The binder, a nanobody, covers a surface of strands and a nearby helix on large ribosomal subunit protein eL31 from Thermoprotei.

Target sequence: MSEEGKITRSIHVIPLKRVYWGRRTNRADRAVRLIRKYVRRHFKEAEKIIIDPAVNEYVWSRSREKPPRRVIVEIRFDKEEKTAKVLLIRSSKAKIMSANSK

Starting nanobody: QVQLVESGGGPVEAGGSLRLSCAASGRVSSNTVLAWFRQAPGKEREFLSVLYPAIDYISIADSVKGRFTMSRDPAKITVYLQMNGLKPEDTAVYYCAAMPWDPGKNYYSPSTYDDWGQGTQVTVSS

Predicted complex (target, then binder):
Amino acid sequence: MSEEGKITRSIHVIPLKRVYWGRRTNRADRAVRLIRKYVRRHFKEAEKIIIDPAVNEYVWSRSREKPPRRVIVEIRFDKEEKTAKVLLIRSSKAKIMSANSK
Amino acid sequence: QVQLVESGGGPVEAGGSLRLSCAASGRVSSNTVLAWFRQAPGKEREFLSVLYPAIDYISIADSVKGRFTMSRDPAKITVYLQMNGLKPEDTAVYYCAAMPWDPGKNYYSPSTYDDWGQGTQVTVSS
């Protein structure tokens, strides 16, 4: 693997709808925990997971009880530092799909 | 299984602009990730930009951010690389590449891409 294999950058669509199967009062908190669980499962070598504040802000953007049903993120994993950074992708496609459904 | 044809390269003076095109055909869908790379003489292929149509996501490499932009024709499977403020160090063969999206695929690495165009030469004179 070349020097480029030291750091990976990949796009992930993380389903969060499962938080709606449980209690309402802490859905956004559970959604953030699902994101961390997703990262640990896909990046088993990661010792540190850094979730960019924008991801948390997006999950809480409507209310604690109404997190989005999914989140789209870029995950940058540094193999030497064993650190996964989770960055929000703001999809214009979700906007376009809403307009087309009218 | 994706065919890619680049065009629009050529000689250009420093400070000038070029628009590269990549026409994609074959097994192409909204789940097909498309990217631009370049390779200068004696150097490894360098990531420039990526497009993932399913979510309309575009990312540009920091080294060319502000000068290069990536776009697509929504009616066709054609992507573009607009290059402004060209410098002699931008002289390279520019490649279009494609792969199906899957979580965990490293879009920054050339080795992850399945299909490549033949490339188009850009030569920037000072």
């Amino acid at each position: 693997m070349s020097e480029e294999g030291k750091i990976t950058r990949s796009i992930h669509v993380i389903p969060l709808k499962r938080v709606y199967w449980g209690r309402r009062t802490n859905r956004a908190d559970r959604a953030v925990r699902l994101i961390r669980k997703y990262v640990r499962r896909h990046f088993k070598e990661a010792e540190k997971i850094i979730i960019d504040p924008a991801v948390n802000e997006y999950v809480w953007s409507r209310s604690r009880e109404k997190p989005p049903r999914r989140v789209i993120v870029e995950i940058r994993f540094d193999k030497e530092e064993k650190t996964a950074k989770v960055l929000l992708i703001r999809s214009s496609k979700a906007k376009i799909m809403s307009a087309n459904s009218k | 299984q994706v065919q890619l044809v680049e065009s629009g390269g050529g000689p250009v003076e420093a400070g000038g602009s070029l628009r590269l095109s990549c026409a994609a055909s074959g097994r192409v869908s909204s789940n097909t990730v498309l990217a631009w790379f370049r390779q200068a003489p004696g150097k490894e292929r360098e990531f420039l930009s990526v497009l993932y149509p399913a979510i309309d996501y575009i990312s540009i490499a920091d080294s060319v951010k502000g000068r290069f932009t990536m776009s697509r024709d929504p009616a066709k499977i054609t992507v573009y690389l607009q290059m402004n403020g060209l410098k002699p160090e931008d002289t390279a063969v520019y490649y279009c590449a494609a792969m199906p999206w899957d979580p965990g695929k490293n879009y920054y690495s050339p080795s992850t891409y399945d299909d490549w165009g033949q490339g188009t030469q850009v030569t920037v004179s000072s």

Numbering is sequential along each chain, without an antibody scheme. Every structure and outcome here is a computed prediction, untested in the laboratory.

## Proline in CDR3

What does Y to P at position 107 do? It brings a predicted loss. The binder's Y107 pairs its backbone with target R9, rests against R9, S10, I11 and E74, and hydrogen-bonds to E74. Proline lacks both the aromatic ring and a backbone NH, which may be why the design cannot be placed reliably.

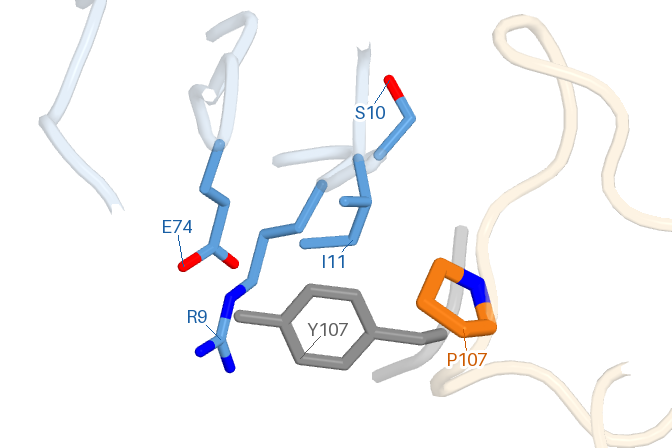
Y to P at position 107 beside target R9, S10, I11 and E74, with the old side chain gray, the new one orange and the target's residues blue. Throughout, dashed lines are the polar contacts of just the one model drawn; some don't hold up in repeat predictions, and the text doesn't count them.

## Exchanging positive residues

How does K to R at position 105 fare? It scores above the start and becomes the current lead. Both versions of this CDR3 residue only graze target R9 and S10, so the contacts do not explain the gain.

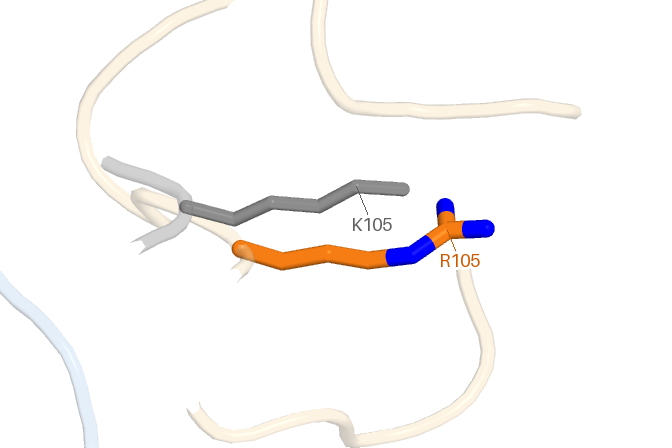
K to R at position 105, with no target residue near enough to draw.

## Charges in CDR1 and CDR3

What about N to D at position 31 with Y to R at position 107? The predicted loss is large, and the binding arrangement becomes uncertain. The binder's N31 only brushes target M97, whereas Y107 has many contacts. Arginine near target R9 could be repelled, though the two effects cannot be separated.

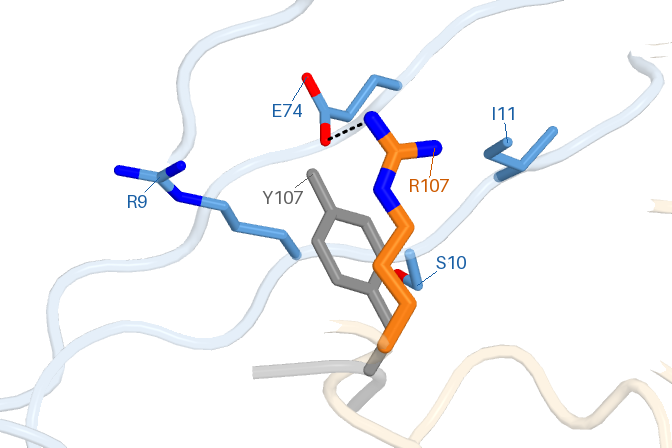
Y to R at position 107, with target R9, S10, I11 and E74.

## Replacing two prolines

What follows from P to R at position 53 and P to D at position 103? The pair is predicted to stabilize the complex and becomes the current lead. In CDR2, R53 comes just within reach of target K93, where proline had no steady contact. In CDR3, D103 trades proline's packing and backbone hydrogen bond with target H12 for light contact with I11, H12, V13 and Y38. The binder also shifts, losing contacts from its I55 to target I89 and its Y107 to target S10. Neither substitution can be credited alone.

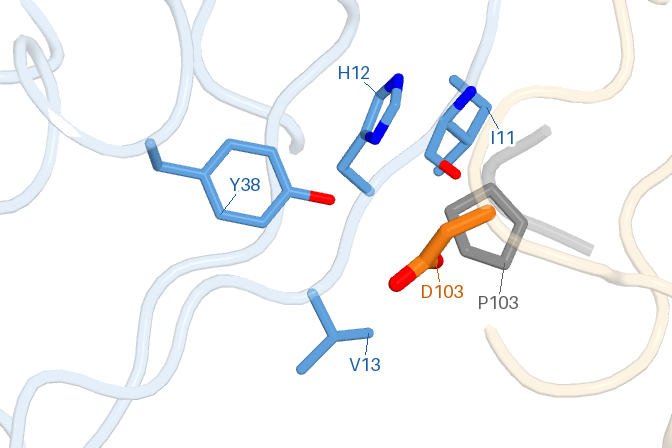
P to D at position 103, with target I11, H12, V13 and Y38.

## Backbone freedom in CDR3

Where do G to N at position 104 and Y to P at position 107 leave the design? It scores far below the current lead, with no dependable placement. The binder's G104 only skims target S10 and H12. Proline at 107 has already cost on its own, so the asparagine's share is unclear.

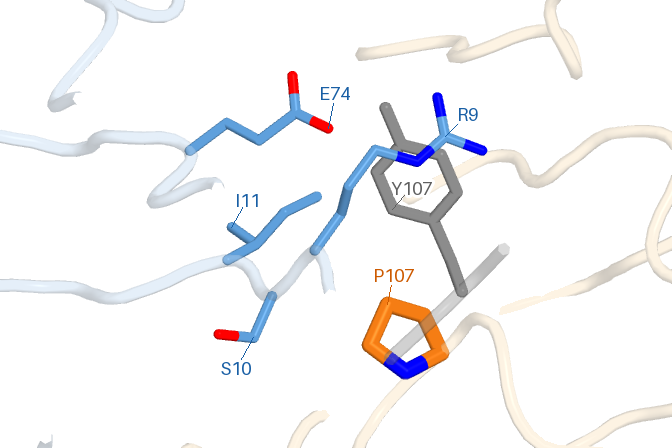
Y to P at position 107, near target R9, S10, I11 and E74.

## An amide at 107

How does Y to Q at position 107 compare? By the model, it is much less likely to bind, and its position on the target is unresolved. Glutamine can still form backbone and side-chain hydrogen bonds, which suggests that the tyrosine ring lying against target R9, I11 and E74 matters in itself.

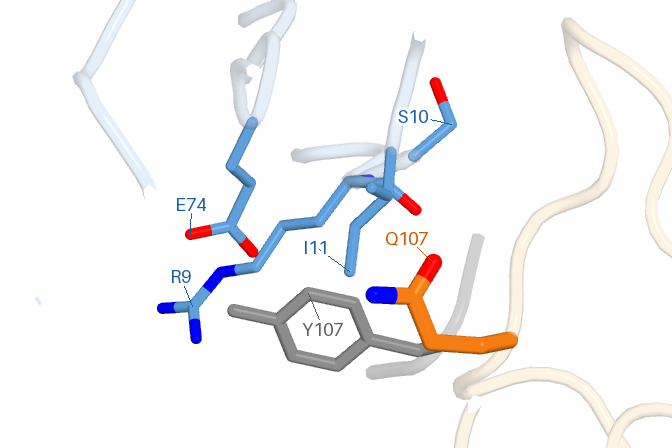
Y to Q at position 107, with target R9, S10, I11 and E74.

## Two flexible side chains

What comes of I to M at position 55 with Y to K at position 108? A large predicted loss follows, without a reliable structure. The binder's I55 nestles against target I72 and I96, its backbone bonded to S91, while Y108 touches target E3 and R9. Methionine may fit less snugly, or lysine may be repelled by R9.

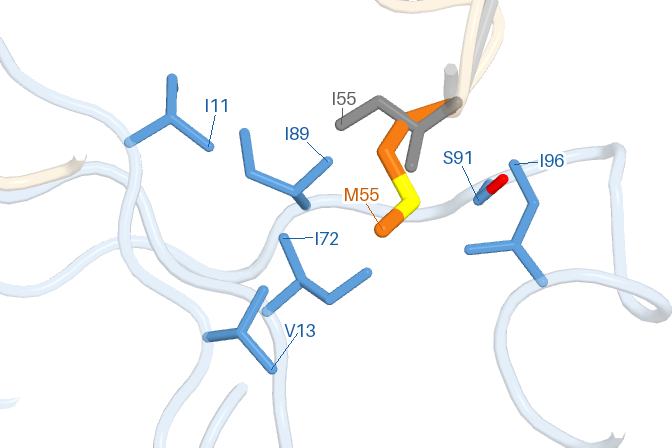
I to M at position 55, laid onto the earlier pose, with target I11, V13, I72, I89, S91 and I96.

## Larger residues in two loops

What is the effect of D to E at position 56 and N to W at position 106? Together they are predicted to destabilize the complex strongly. The binder's E56 adds a salt bridge to target K93, and its D103 gains a hydrogen bond to target H42. W106 still touches target T8 but loses asparagine's hydrogen bond to the R9 backbone, a possible cause.

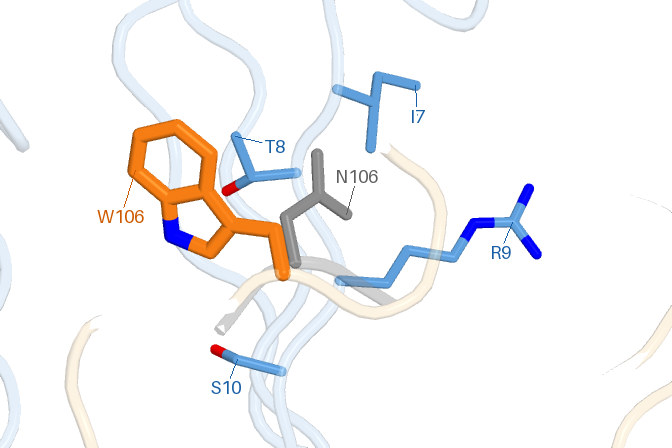
N to W at position 106, with target I7, T8, R9 and S10.

## Replacing two tyrosines

How do Y to I at position 52 and Y to R at position 108 perform? They score far below the current lead, and no clear complex emerges. The binder gives up one ring against target I11 and another against E3 and R9, and either could be responsible.

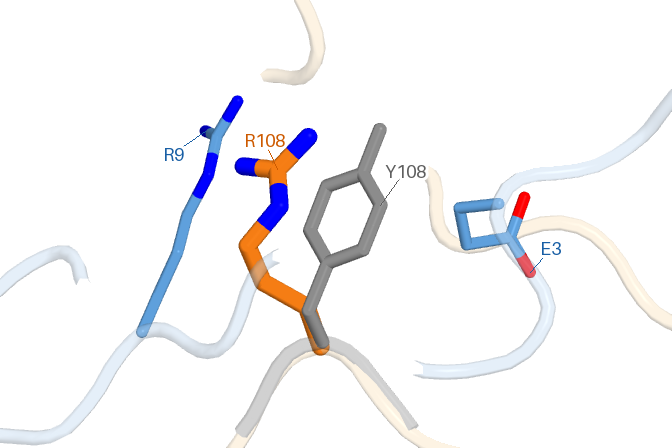
Y to R at position 108, laid onto the earlier pose, with target E3 and R9.

## Alanine at 107

What happens with Y to A at position 107? The predicted loss is large, and the binder finds no settled position. Alanine allows backbone pairing with target R9 but cannot cover I11 or bond to E74, so the backbone alone appears insufficient.

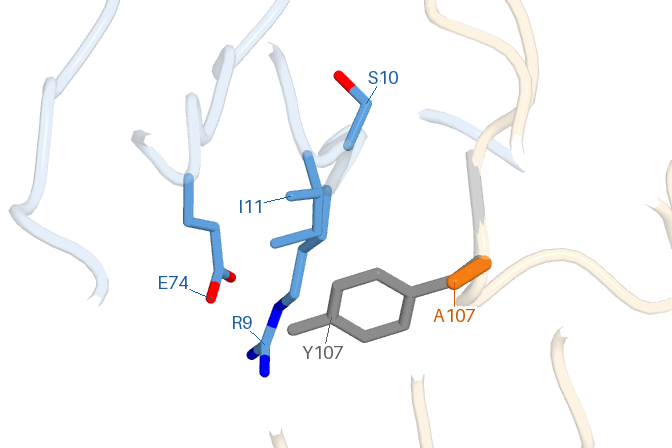
Y to A at position 107, laid onto the earlier pose, with target R9, S10, I11 and E74.

## The edges of the interface

What do A to T at position 54 and R to A at position 105 do? The design scores about level with the current lead, which stays. Both positions touch the target lightly before and after, 54 near K93 and 105 near R9 and S10. The binder's D62 gains a salt bridge to target R9, and its D103 and G104 bond to the target backbone, while its W101 loses such a bond. These changes may offset one another.

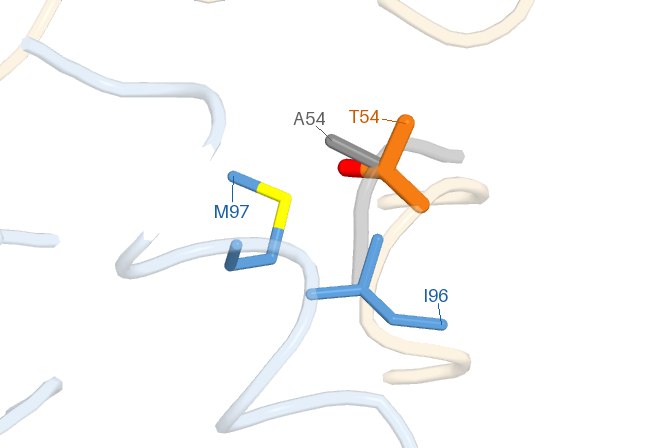
A to T at position 54, with target I96 and M97.

## Neighbouring amides

What about Y to Q at position 107 with Y to N at position 108? By the model, binding is far less likely, and the placement is uncertain. Both rings beside target R9 are gone, but Q107 alone already causes a large loss, so little is learned about N108.

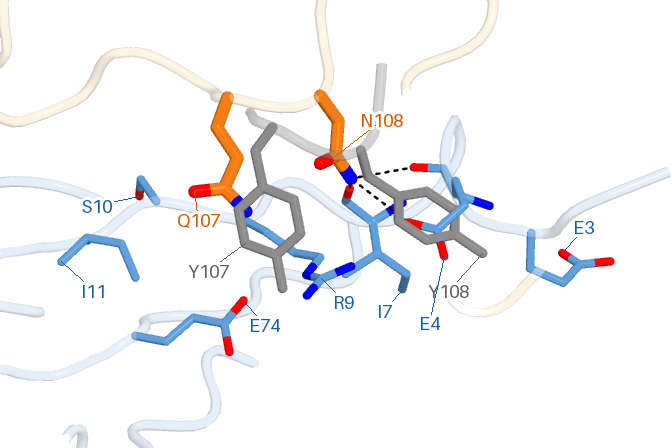
Y to Q at position 107 and Y to N at position 108, with target E3, E4, I7, R9, S10, I11 and E74.

## Valine in CDR2

How does Y to V at position 52 fare alone? It scores below the current lead. Valine still touches target I11, and the binder's I55 gains contact with I11 and I89, but its W101 loses a hydrogen bond to the I11 backbone. The smaller side chain may let the loops settle less favorably.

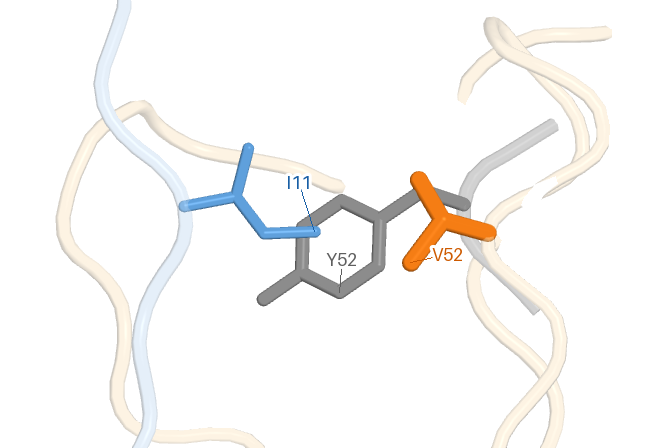
Y to V at position 52, with target I11.

## Phenylalanine and arginine

What results from Y to F at position 52 and Y to R at position 108? They are predicted to destabilize the complex greatly, leaving no trustworthy pose. Phenylalanine keeps a ring that could meet target I11, so suspicion falls on arginine near target R9, although it is never tested alone.

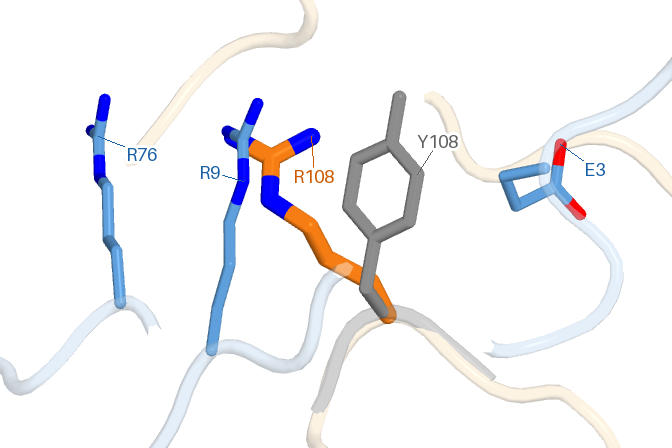
Y to R at position 108, laid onto the earlier pose, with target E3, R9 and R76.

## A longer acid in CDR2

What does D to E at position 56 do by itself? It gives a predicted gain and becomes the current lead. Either acid rests against target K93, here without a salt bridge. The binder's I55 now reaches target A94, and its R72 no longer sits close to the like-charged K93, which may help. The result points to W106 as the cause of the earlier paired loss.

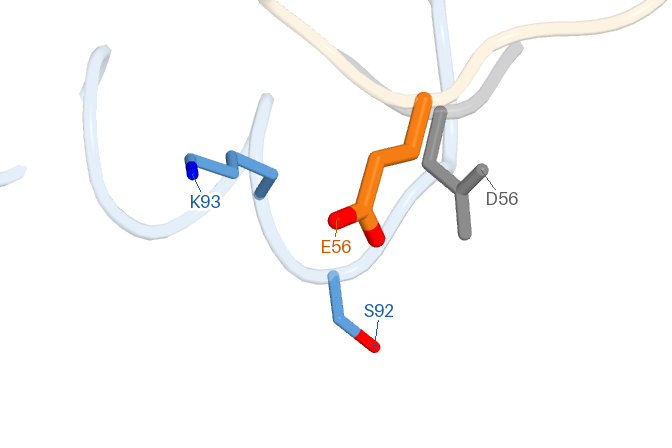
D to E at position 56, with target S92 and K93.

## Aspartate and leucine

How do E to D at position 56 and Y to L at position 108 compare? The design scores above the current lead and replaces it. Position 56 stays against target K93. The binder's Y108 bonded to target E3 and touched E4 and R9, whereas L108 lies along I7, T8 and R9. Since restoring D56 undoes a gain, the credit goes to leucine, probably for its nonpolar fit against the strand.

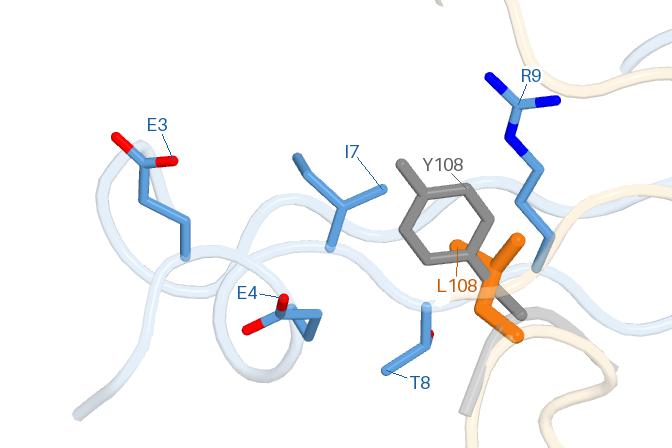
Y to L at position 108, with target E3, E4, I7, T8 and R9.

## Moving an acid

What follows from D to W at position 56 and L to E at position 108? The predicted loss is large. The binder's W56 touches target K93 but offers no opposite charge. Its E108 forms a salt bridge with target R9 while losing I7 and T8, and that bridge evidently cannot rescue the pair.

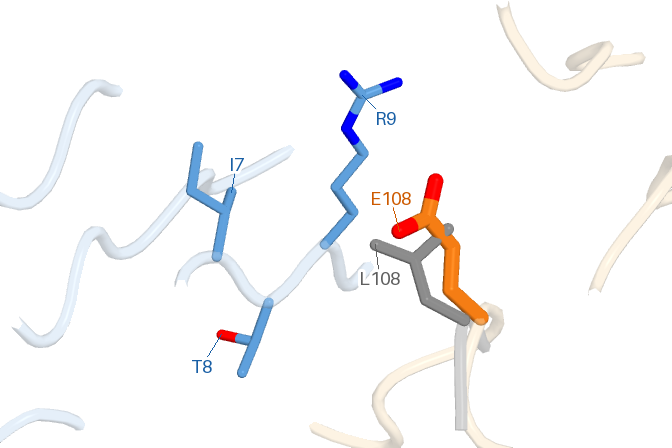
L to E at position 108, with target I7, T8 and R9.

## Two smaller side chains

What about R to K at position 105 with L to V at position 108? This design is less likely to bind, by the model. The binder's K105 remains peripheral but reverses an earlier gain, and V108 reaches target R9 without I7 or T8. Its W101 also loses contact with target I72 and the bond to the I11 backbone. Both substitutions may contribute.

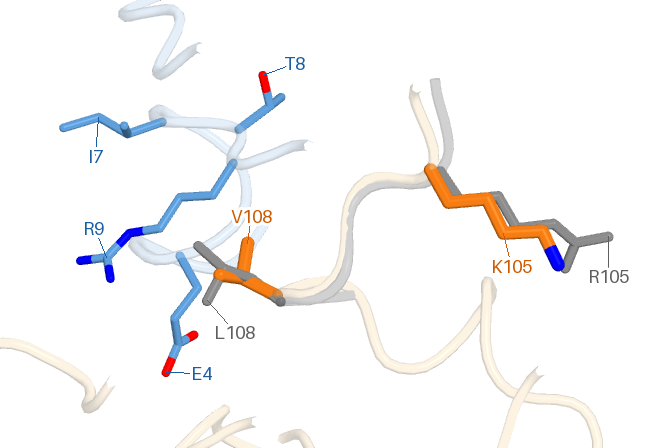
L to V at position 108 and R to K at position 105, with target E4, I7, T8 and R9.

## Glutamate and phenylalanine

How do D to E at position 56 and L to F at position 108 fare? They score below the current lead. The binder's E56 forms a salt bridge with target K93, but F108 leaves target I7 and T8 for E3 and E4, keeping R9, much like tyrosine. As E56 helped earlier, the ring is the likelier cause.

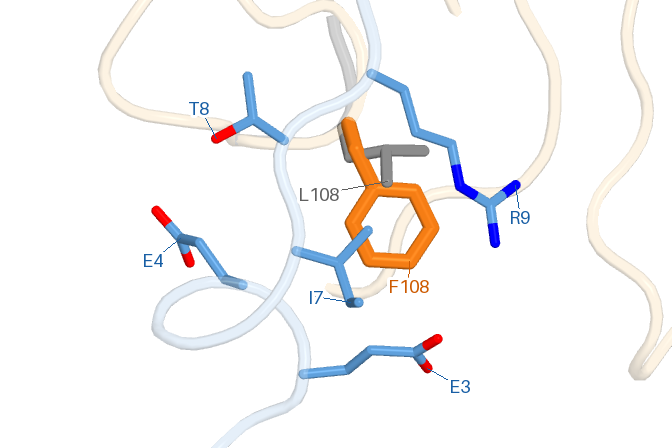
L to F at position 108, with target E3, E4, I7, T8 and R9.

## What this target wants

The best design carries R53, D103, R105 and L108. It scores far above the start, with a confidently predicted interface.

Final nanobody: QVQLVESGGGPVEAGGSLRLSCAASGRVSSNTVLAWFRQAPGKEREFLSVLYRAIDYISIADSVKGRFTMSRDPAKITVYLQMNGLKPEDTAVYYCAAMPWDDGRNYLSPSTYDDWGQGTQVTVSS

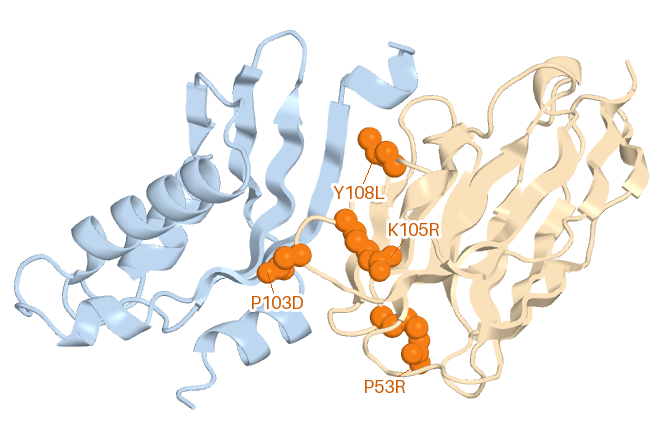
The whole final complex, target pale blue and binder pale orange, with side chains that differ from the start as orange spheres.

The predictions favor a CDR3 that runs along the target's strand from I7 to V13. The binder's Y107 is central, pairing with the R9 backbone, covering I11 and bonding to E74, and every replacement tried scores lower. Beside it, position 106 favors asparagine, which bonds to the R9 backbone, and 108 favors leucine, which reaches I7 and T8. The binder's W101, never varied, covers target I11, V13 and I72. Its D103, introduced together with R53, ends up bonded to target Y38.

In CDR2, the modelled interface uses Y52 and Y57 against target I11, the nonpolar I55 against I72, A94 and M97, and an acid at 56 beside K93.

The predictions argue against replacing Y107, shrinking Y52 to valine or putting tryptophan at 106. Every design with a charge at 108 also scores far lower, though each carries a second substitution. A new salt bridge is no guarantee of a predicted gain on this surface.